User: What is the target, and where does the binder sit?

Expert: The target is an RNase A-like domain-containing protein from Geobacillus stearothermophilus, possibly just one domain of it. The site spans a face of strands, nearby loops and both ends of the chain. All structures and binding effects here are computed estimates, untested by experiment.

User: The target sequence is MAKHVAQTDNDLIKRANGKEKSDATSYTNKNTAISVIDKTIKQNAEDIANWLLNTDIDTKTLLYTSKESIGKGVYRGEKNVHRDIRQAVTVLKRDPSAKEGFIILTSFPVLKWRGK

The starting design, an 81-residue minibinder, is DELEEIEEDAKEIAEDLGVSSSDIKKLLKELKKKYAKYEKEGLPDIEIEVKGYDFIVLFNNEKDSFLVFAVDKDGDPYMHV

Folding the sequences together gives this model.
Amino acid sequence: MAKHVAQTDNDLIKRANGKEKSDATSYTNKNTAISVIDKTIKQNAEDIANWLLNTDIDTKTLLYTSKESIGKGVYRGEKNVHRDIRQAVTVLKRDPSAKEGFIILTSFPVLKWRGK
Amino acid sequence: DELEEIEEDAKEIAEDLGVSSSDIKKLLKELKKKYAKYEKEGLPDIEIEVKGYDFIVLFNNEKDSFLVFAVDKDGDPYMHV
């Protein structure tokens, strides 16, 4: 999570041009990340319960769409910073030891979708 | 087509992570199988575990689009677009 919260433009540029060859994104700040994750879980409570009770799938991936910017990112191999990201992905992982039955494996703003 | 684009993205990510050609072949075979099931049943995502990575295809029906990414055991995501 630290890699995806309150990162500077330089942090993102370095990550996007590093060895891992991956897009780099960040939530604006910690409060934004917490708010997005909380809203994501609340909006999907029925789907999460169904996943936990009726499947044995290890992870659950959730999409959140905001009406406002939640973060910024740099496309792999580029230095241009995209500052108006409004969608985020949160991946839950099944964890029987956790109070809710899962933990948050990762959460990050989505820079670009593939397709139309 | 959509499956071909998904397979291209998954393969590129797996290669960059150092996943062997043999395991990439298994990944793509399983992906094709699960994509066929997704088309019939309309499930919102696909997950395949390969060599400690979870490869995920997330469909965004509102934008008629998708995202392919991998997540390692530490929760670090890897994506290309």

What does L58F do in the binder's second strand?

Expert: L58F is predicted to stabilize the complex greatly, and this variant becomes the working design. Leucine lies against target Thr61, Val89 and Trp113. Phenylalanine keeps those contacts and reaches target Leu63, so the larger ring probably fills this mostly hydrophobic patch better. The binder's Glu62 also gains contacts with target Leu63 and Thr65.

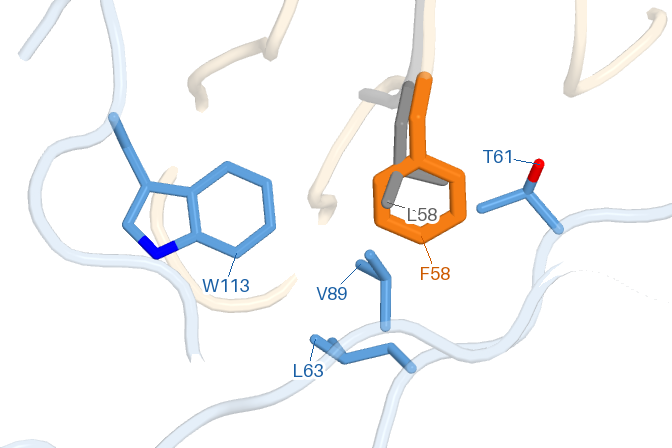
L58F beside target Thr61, Leu63, Val89 and Trp113, with the old side chain gray, the new one orange and target residues blue. Only one of the repeated predictions is pictured each time, with dashes for its possible hydrogen bonds; some don't hold up in repeat predictions, and the text doesn't count them.

User: And K63S, in the following loop?

Expert: K63S is expected to help and is carried forward. Lysine rests against target Gln87, while serine makes no lasting contact, and binder Asn60 loses its hydrogen bond to Gln87. These losses don't explain the gain.

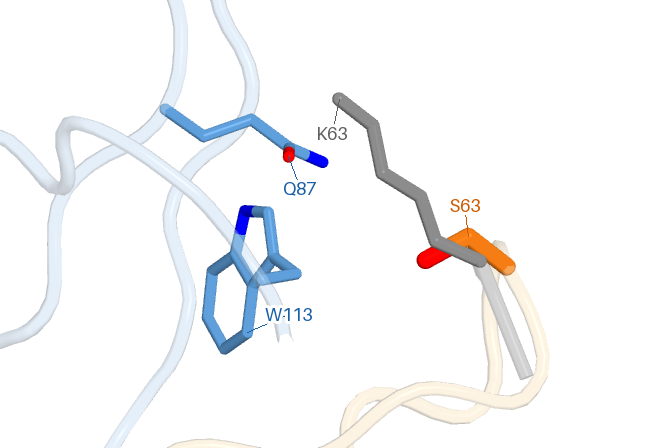
K63S with target Gln87 and Trp113.

User: What about F66W with F69Y, in the third strand?

Expert: Together they make the design much less likely to bind, by the model, which finds no reliable placement for it. In the working design, Phe66 pairs its backbone with target Arg114, and Phe69 sits against target Val91 and Phe108. A hydroxyl may suit that nonpolar surface poorly, but neither substitution can be singled out.

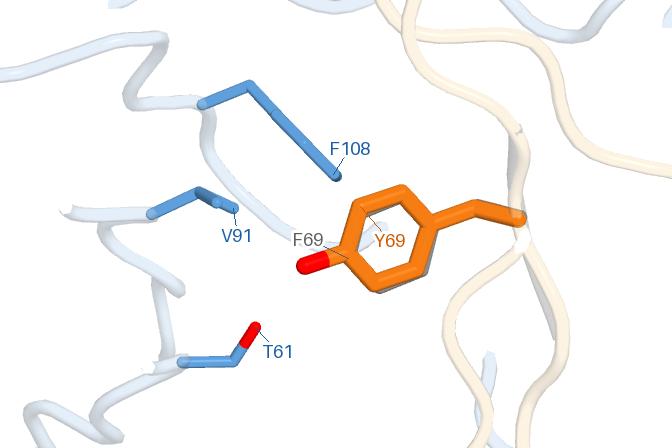
F69Y, overlaid on the earlier design's binding position, with target Thr61, Val91 and Phe108.

User: How does G75S fare in the fourth strand?

Expert: It is predicted to be strongly deleterious. The glycine backbone hydrogen bonds to target Thr106. With serine, that bond disappears and the binder shifts, losing contacts with target Thr61, Leu63 and Arg114. This close approach may leave no room for a side chain.

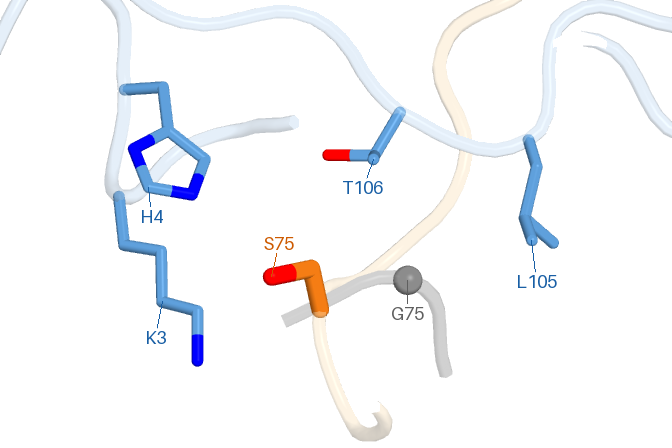
G75S with target Lys3, His4, Leu105 and Thr106.

User: What happens with E2H and F66Y?

Expert: The pair is expected to hurt. In the first helix, Glu2 has no persistent contact, and histidine only grazes target Gly115. Tyr66 retains the contacts with target Arg114 and adds Gly115, but the binder's Asp9, Glu47 and Tyr78 each lose packing. This variant alone cannot apportion the cost.

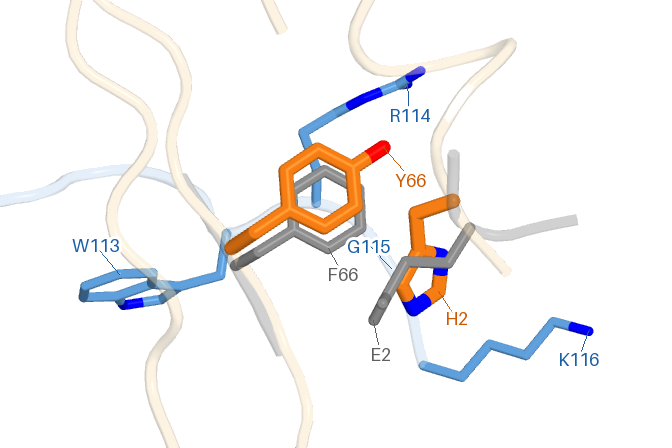
F66Y and E2H with target Trp113, Arg114, Gly115 and Lys116.

User: And F66Y alone?

Expert: F66Y is predicted to be neutral and is not kept. Either ring lies against target Arg114 with the backbone pairing intact, although binder Asp9 stops packing there. The previous loss therefore seems to come from E2H, alone or in combination.

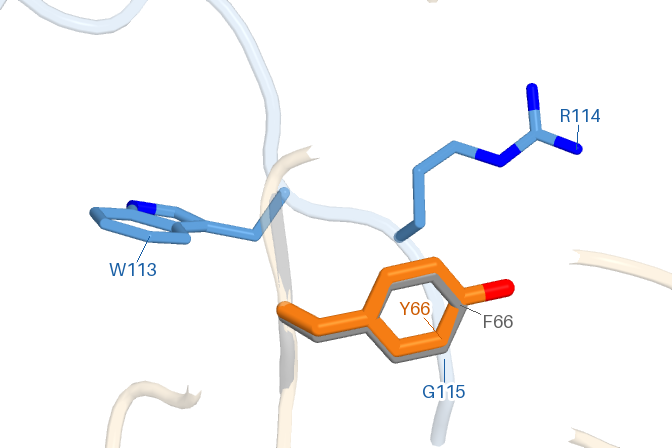
F66Y with target Trp113, Arg114 and Gly115.

User: What does F69T do?

Expert: F69T is predicted to destabilize the complex severely, leaving no dependable bound arrangement. Small, polar threonine probably cannot replace a ring that spans target Val91 and Phe108.

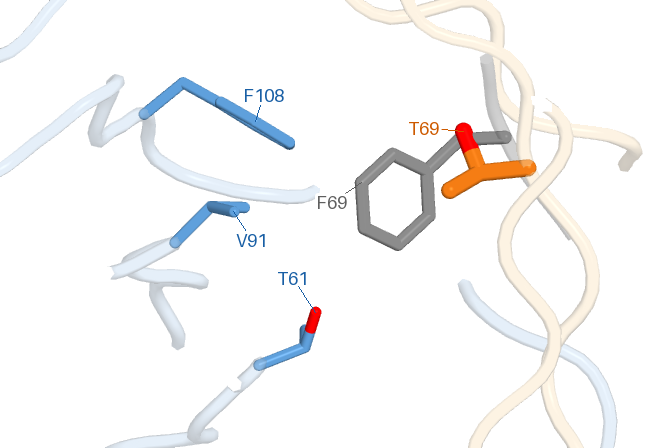
F69T with target Thr61, Val91 and Phe108.

User: How about E62K, in the loop after the second strand?

Expert: By the model, this variant is less likely to bind. Glutamate lies against target Leu63 and hydrogen bonds to target Thr65 and Gln87. Lysine, whose amine cannot accept hydrogen bonds, holds none of these contacts, and binder Phe58 loses touch with target Val89.

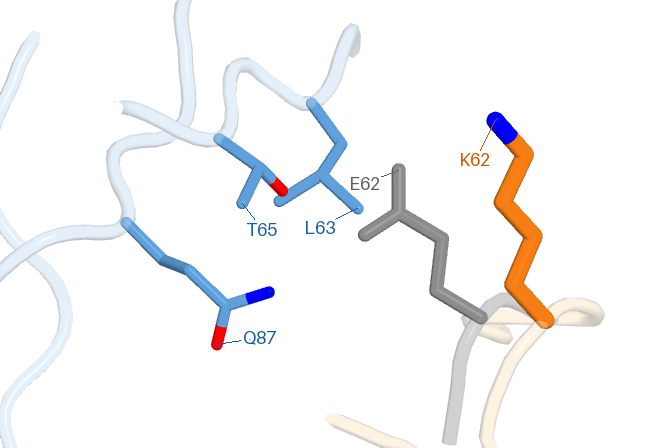
E62K with target Leu63, Thr65 and Gln87.

User: And E62F?

Expert: E62F is expected to hurt considerably. The ring also gives up glutamate's contacts, and target Val89 now meets binder Leu67 instead of Phe58. Both replacements suggest that glutamate's hydrogen bonds anchor this loop and help seat Phe58.

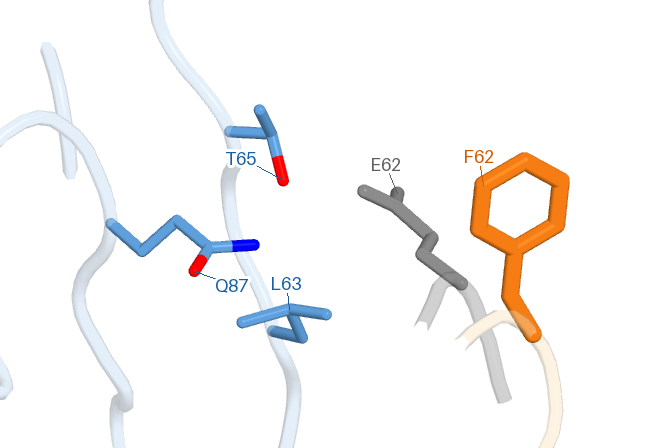
E62F with target Leu63, Thr65 and Gln87.

User: What about D9E in the first helix, with L67F in the third strand?

Expert: The predicted effect is strongly deleterious. Glu9 preserves the salt bridge to target Arg114, and Phe67 touches target Phe108, Val110 and Trp113 just as leucine does. However, the binder's Phe58, Glu62 and Ser65 each lose packing. The bigger ring might displace its neighbors, but D9E could also contribute.

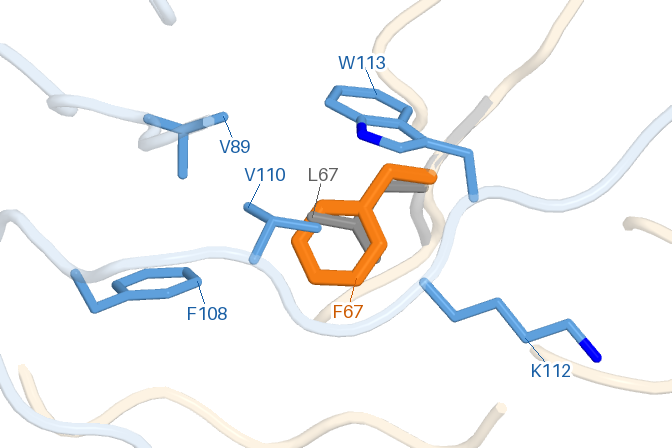
L67F with target Val89, Phe108, Val110, Lys112 and Trp113.

User: And F66V with L67I?

Expert: These are predicted to destabilize the complex markedly. Val66 still pairs with and touches target Arg114. Ile67 keeps target Val110 and Trp113 but no longer reaches Phe108. Branching near the backbone may cover this surface less well, though the two effects cannot be separated.

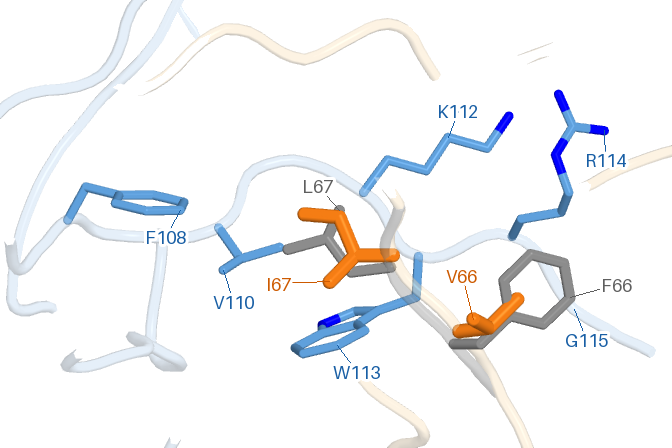
L67I and F66V with target Phe108, Val110, Lys112, Trp113, Arg114 and Gly115.

User: What do D45L and F58L do?

Expert: They leave the design far less likely to bind, by the model, with no trustworthy placement. Asp45, in a binder loop, hydrogen bonds to the backbone of target Thr61, which a leucine side chain cannot do. F58L also undoes the earlier favorable substitution, so both may contribute.

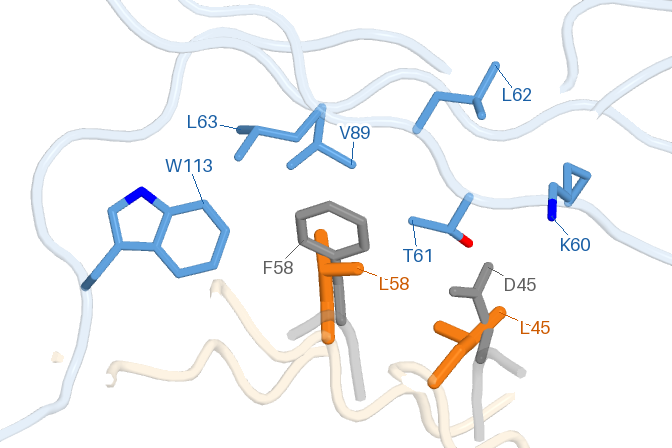
F58L and D45L with target Lys60, Thr61, Leu62, Leu63, Val89 and Trp113.

User: And D45N alone?

Expert: D45N is expected to hurt badly. Despite its similar shape, asparagine loses the backbone hydrogen bond and merely brushes target Thr61. A charged carboxylate is a stronger acceptor than an amide, which may be what matters here.

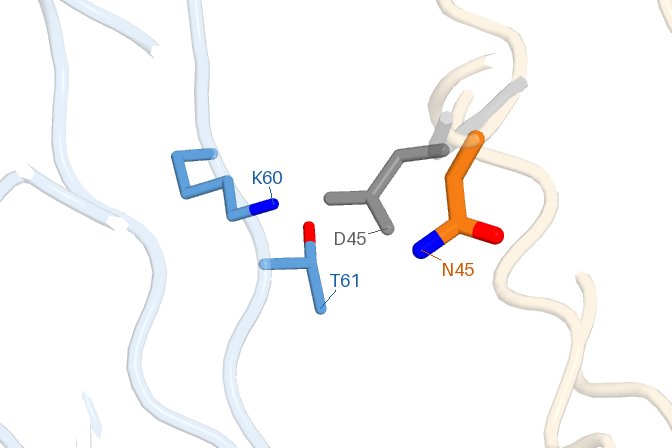
D45N with target Lys60 and Thr61.

User: What about D16N, in the first helix?

Expert: The prediction is neutral, so the working design stays as it is. Asparagine gives up the salt bridge to target Arg76, stays against target Lys21 and adds contact with target Glu20. Removing a negative charge near Glu20 may offset the lost bridge.

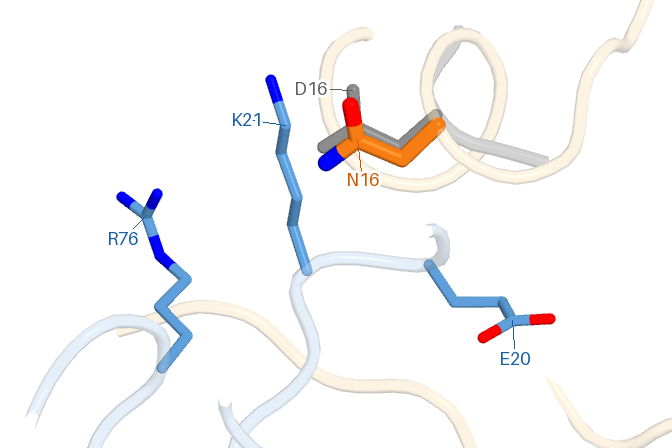
D16N with target Glu20, Lys21 and Arg76.

User: And E5L, in the same helix?

Expert: E5L is expected to make little difference and is not adopted. Glutamate only skims target Arg114 and Gly115. Leucine settles against Arg114, but binder Val81 loses contact with target Tyr75, so the changes may cancel.

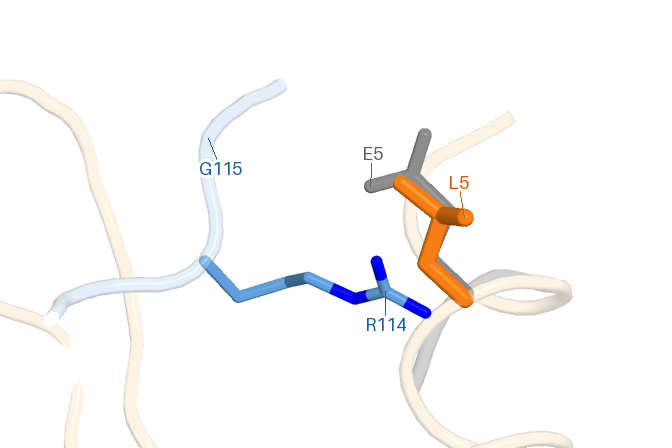
E5L with target Arg114 and Gly115.

User: What happens when D16N is combined with P77A, in the fourth strand?

Expert: The combination is predicted to be beneficial and becomes the working design. Asn16 behaves as before, and its neutral prediction alone points to P77A, possibly aided by the pairing. Proline rests against target His4 and Phe108. Alanine keeps Phe108 and makes backbone hydrogen bonds to target His4 and Arg15. Binder residues Asp74 to Asp76 also gain hydrogen bonds to the backbone of target Met1, while Asp76 loses its salt bridge to target Lys3. Removing proline frees a backbone NH and relaxes the chain, which plausibly allows this fit.

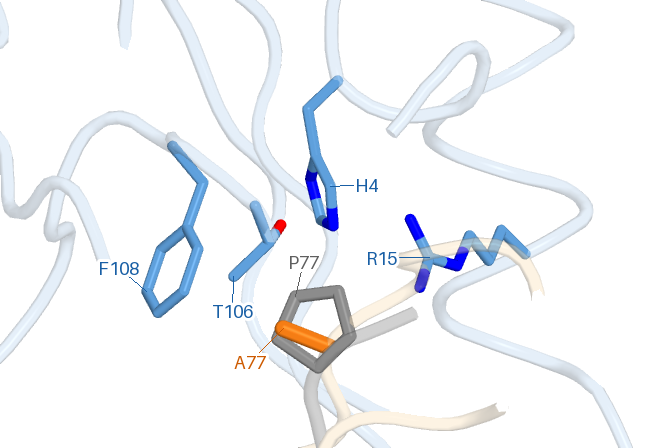
P77A with target His4, Arg15, Thr106 and Phe108.

User: How does S65Q fare in the third strand?

Expert: S65Q is predicted to destabilize the complex. Both side chains touch target Trp113, but binder Asp9 now leaves target Arg114 for a salt bridge with Lys116. The longer glutamine may rearrange the target's tail, and new contacts from binder Asn60 to target Leu63 and Gln87 apparently don't compensate.

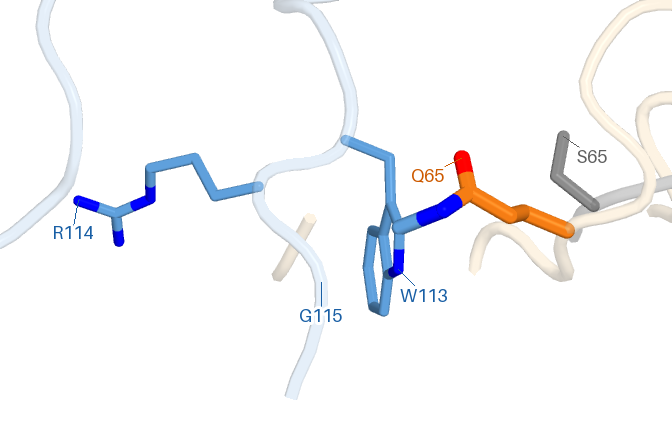
S65Q with target Trp113, Arg114 and Gly115.

User: And D45E with E49K?

Expert: The pair is predicted to be neutral and is not retained. Glu45 preserves aspartate's hydrogen bonds to target Thr61 and also reaches target Thr59 and Lys60. Binder position 49 previously has no sustained contact, but lysine forms a salt bridge with target Asp58 while approaching the like charge of target Lys93. Attraction and repulsion may balance, though neither substitution is isolated.

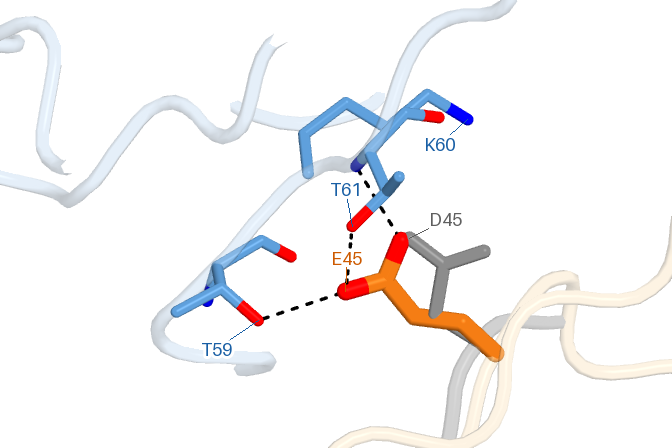
D45E with target Thr59, Lys60 and Thr61.

User: Which design comes out best?

Expert: The one carrying D16N, L58F, K63S and P77A, which has a confidently modeled interface and is predicted to be much more likely to bind than the start.

Its sequence is DELEEIEEDAKEIAENLGVSSSDIKKLLKELKKKYAKYEKEGLPDIEIEVKGYDFIVFFNNESDSFLVFAVDKDGDAYMHV

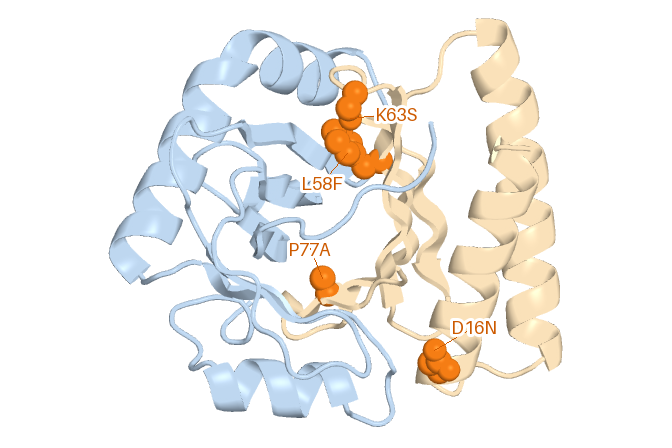
The final complex, with the target pale blue, the binder pale orange and side chains that differ from the start as orange spheres.

User: What does this target want from a binder?

Expert: The predictions favor a hydrophobic center. That means binder Phe58 against target Leu63, Val89 and Trp113, and binder Phe69 against target Val91 and Phe108. Leu67 lies alongside, although its replacements appear only in paired variants. At binder position 66, phenylalanine or tyrosine suits the backbone pairing with target Arg114.

Around this center, they favor carboxylates that accept hydrogen bonds: binder Asp45, or perhaps glutamate, at target Thr61, and binder Glu62 at target Thr65. Small residues are preferred in several binder positions, with glycine at 75, probably alanine at 77, and serine at 63 and 65. Binder positions 5 and 16 look more tolerant.

The predictions argue against removing the carboxylate at 45 or 62, shrinking the ring at 69, giving 75 a side chain or lengthening 65. Extra contacts alone do not ensure a predicted gain, especially when neighboring residues lose theirs.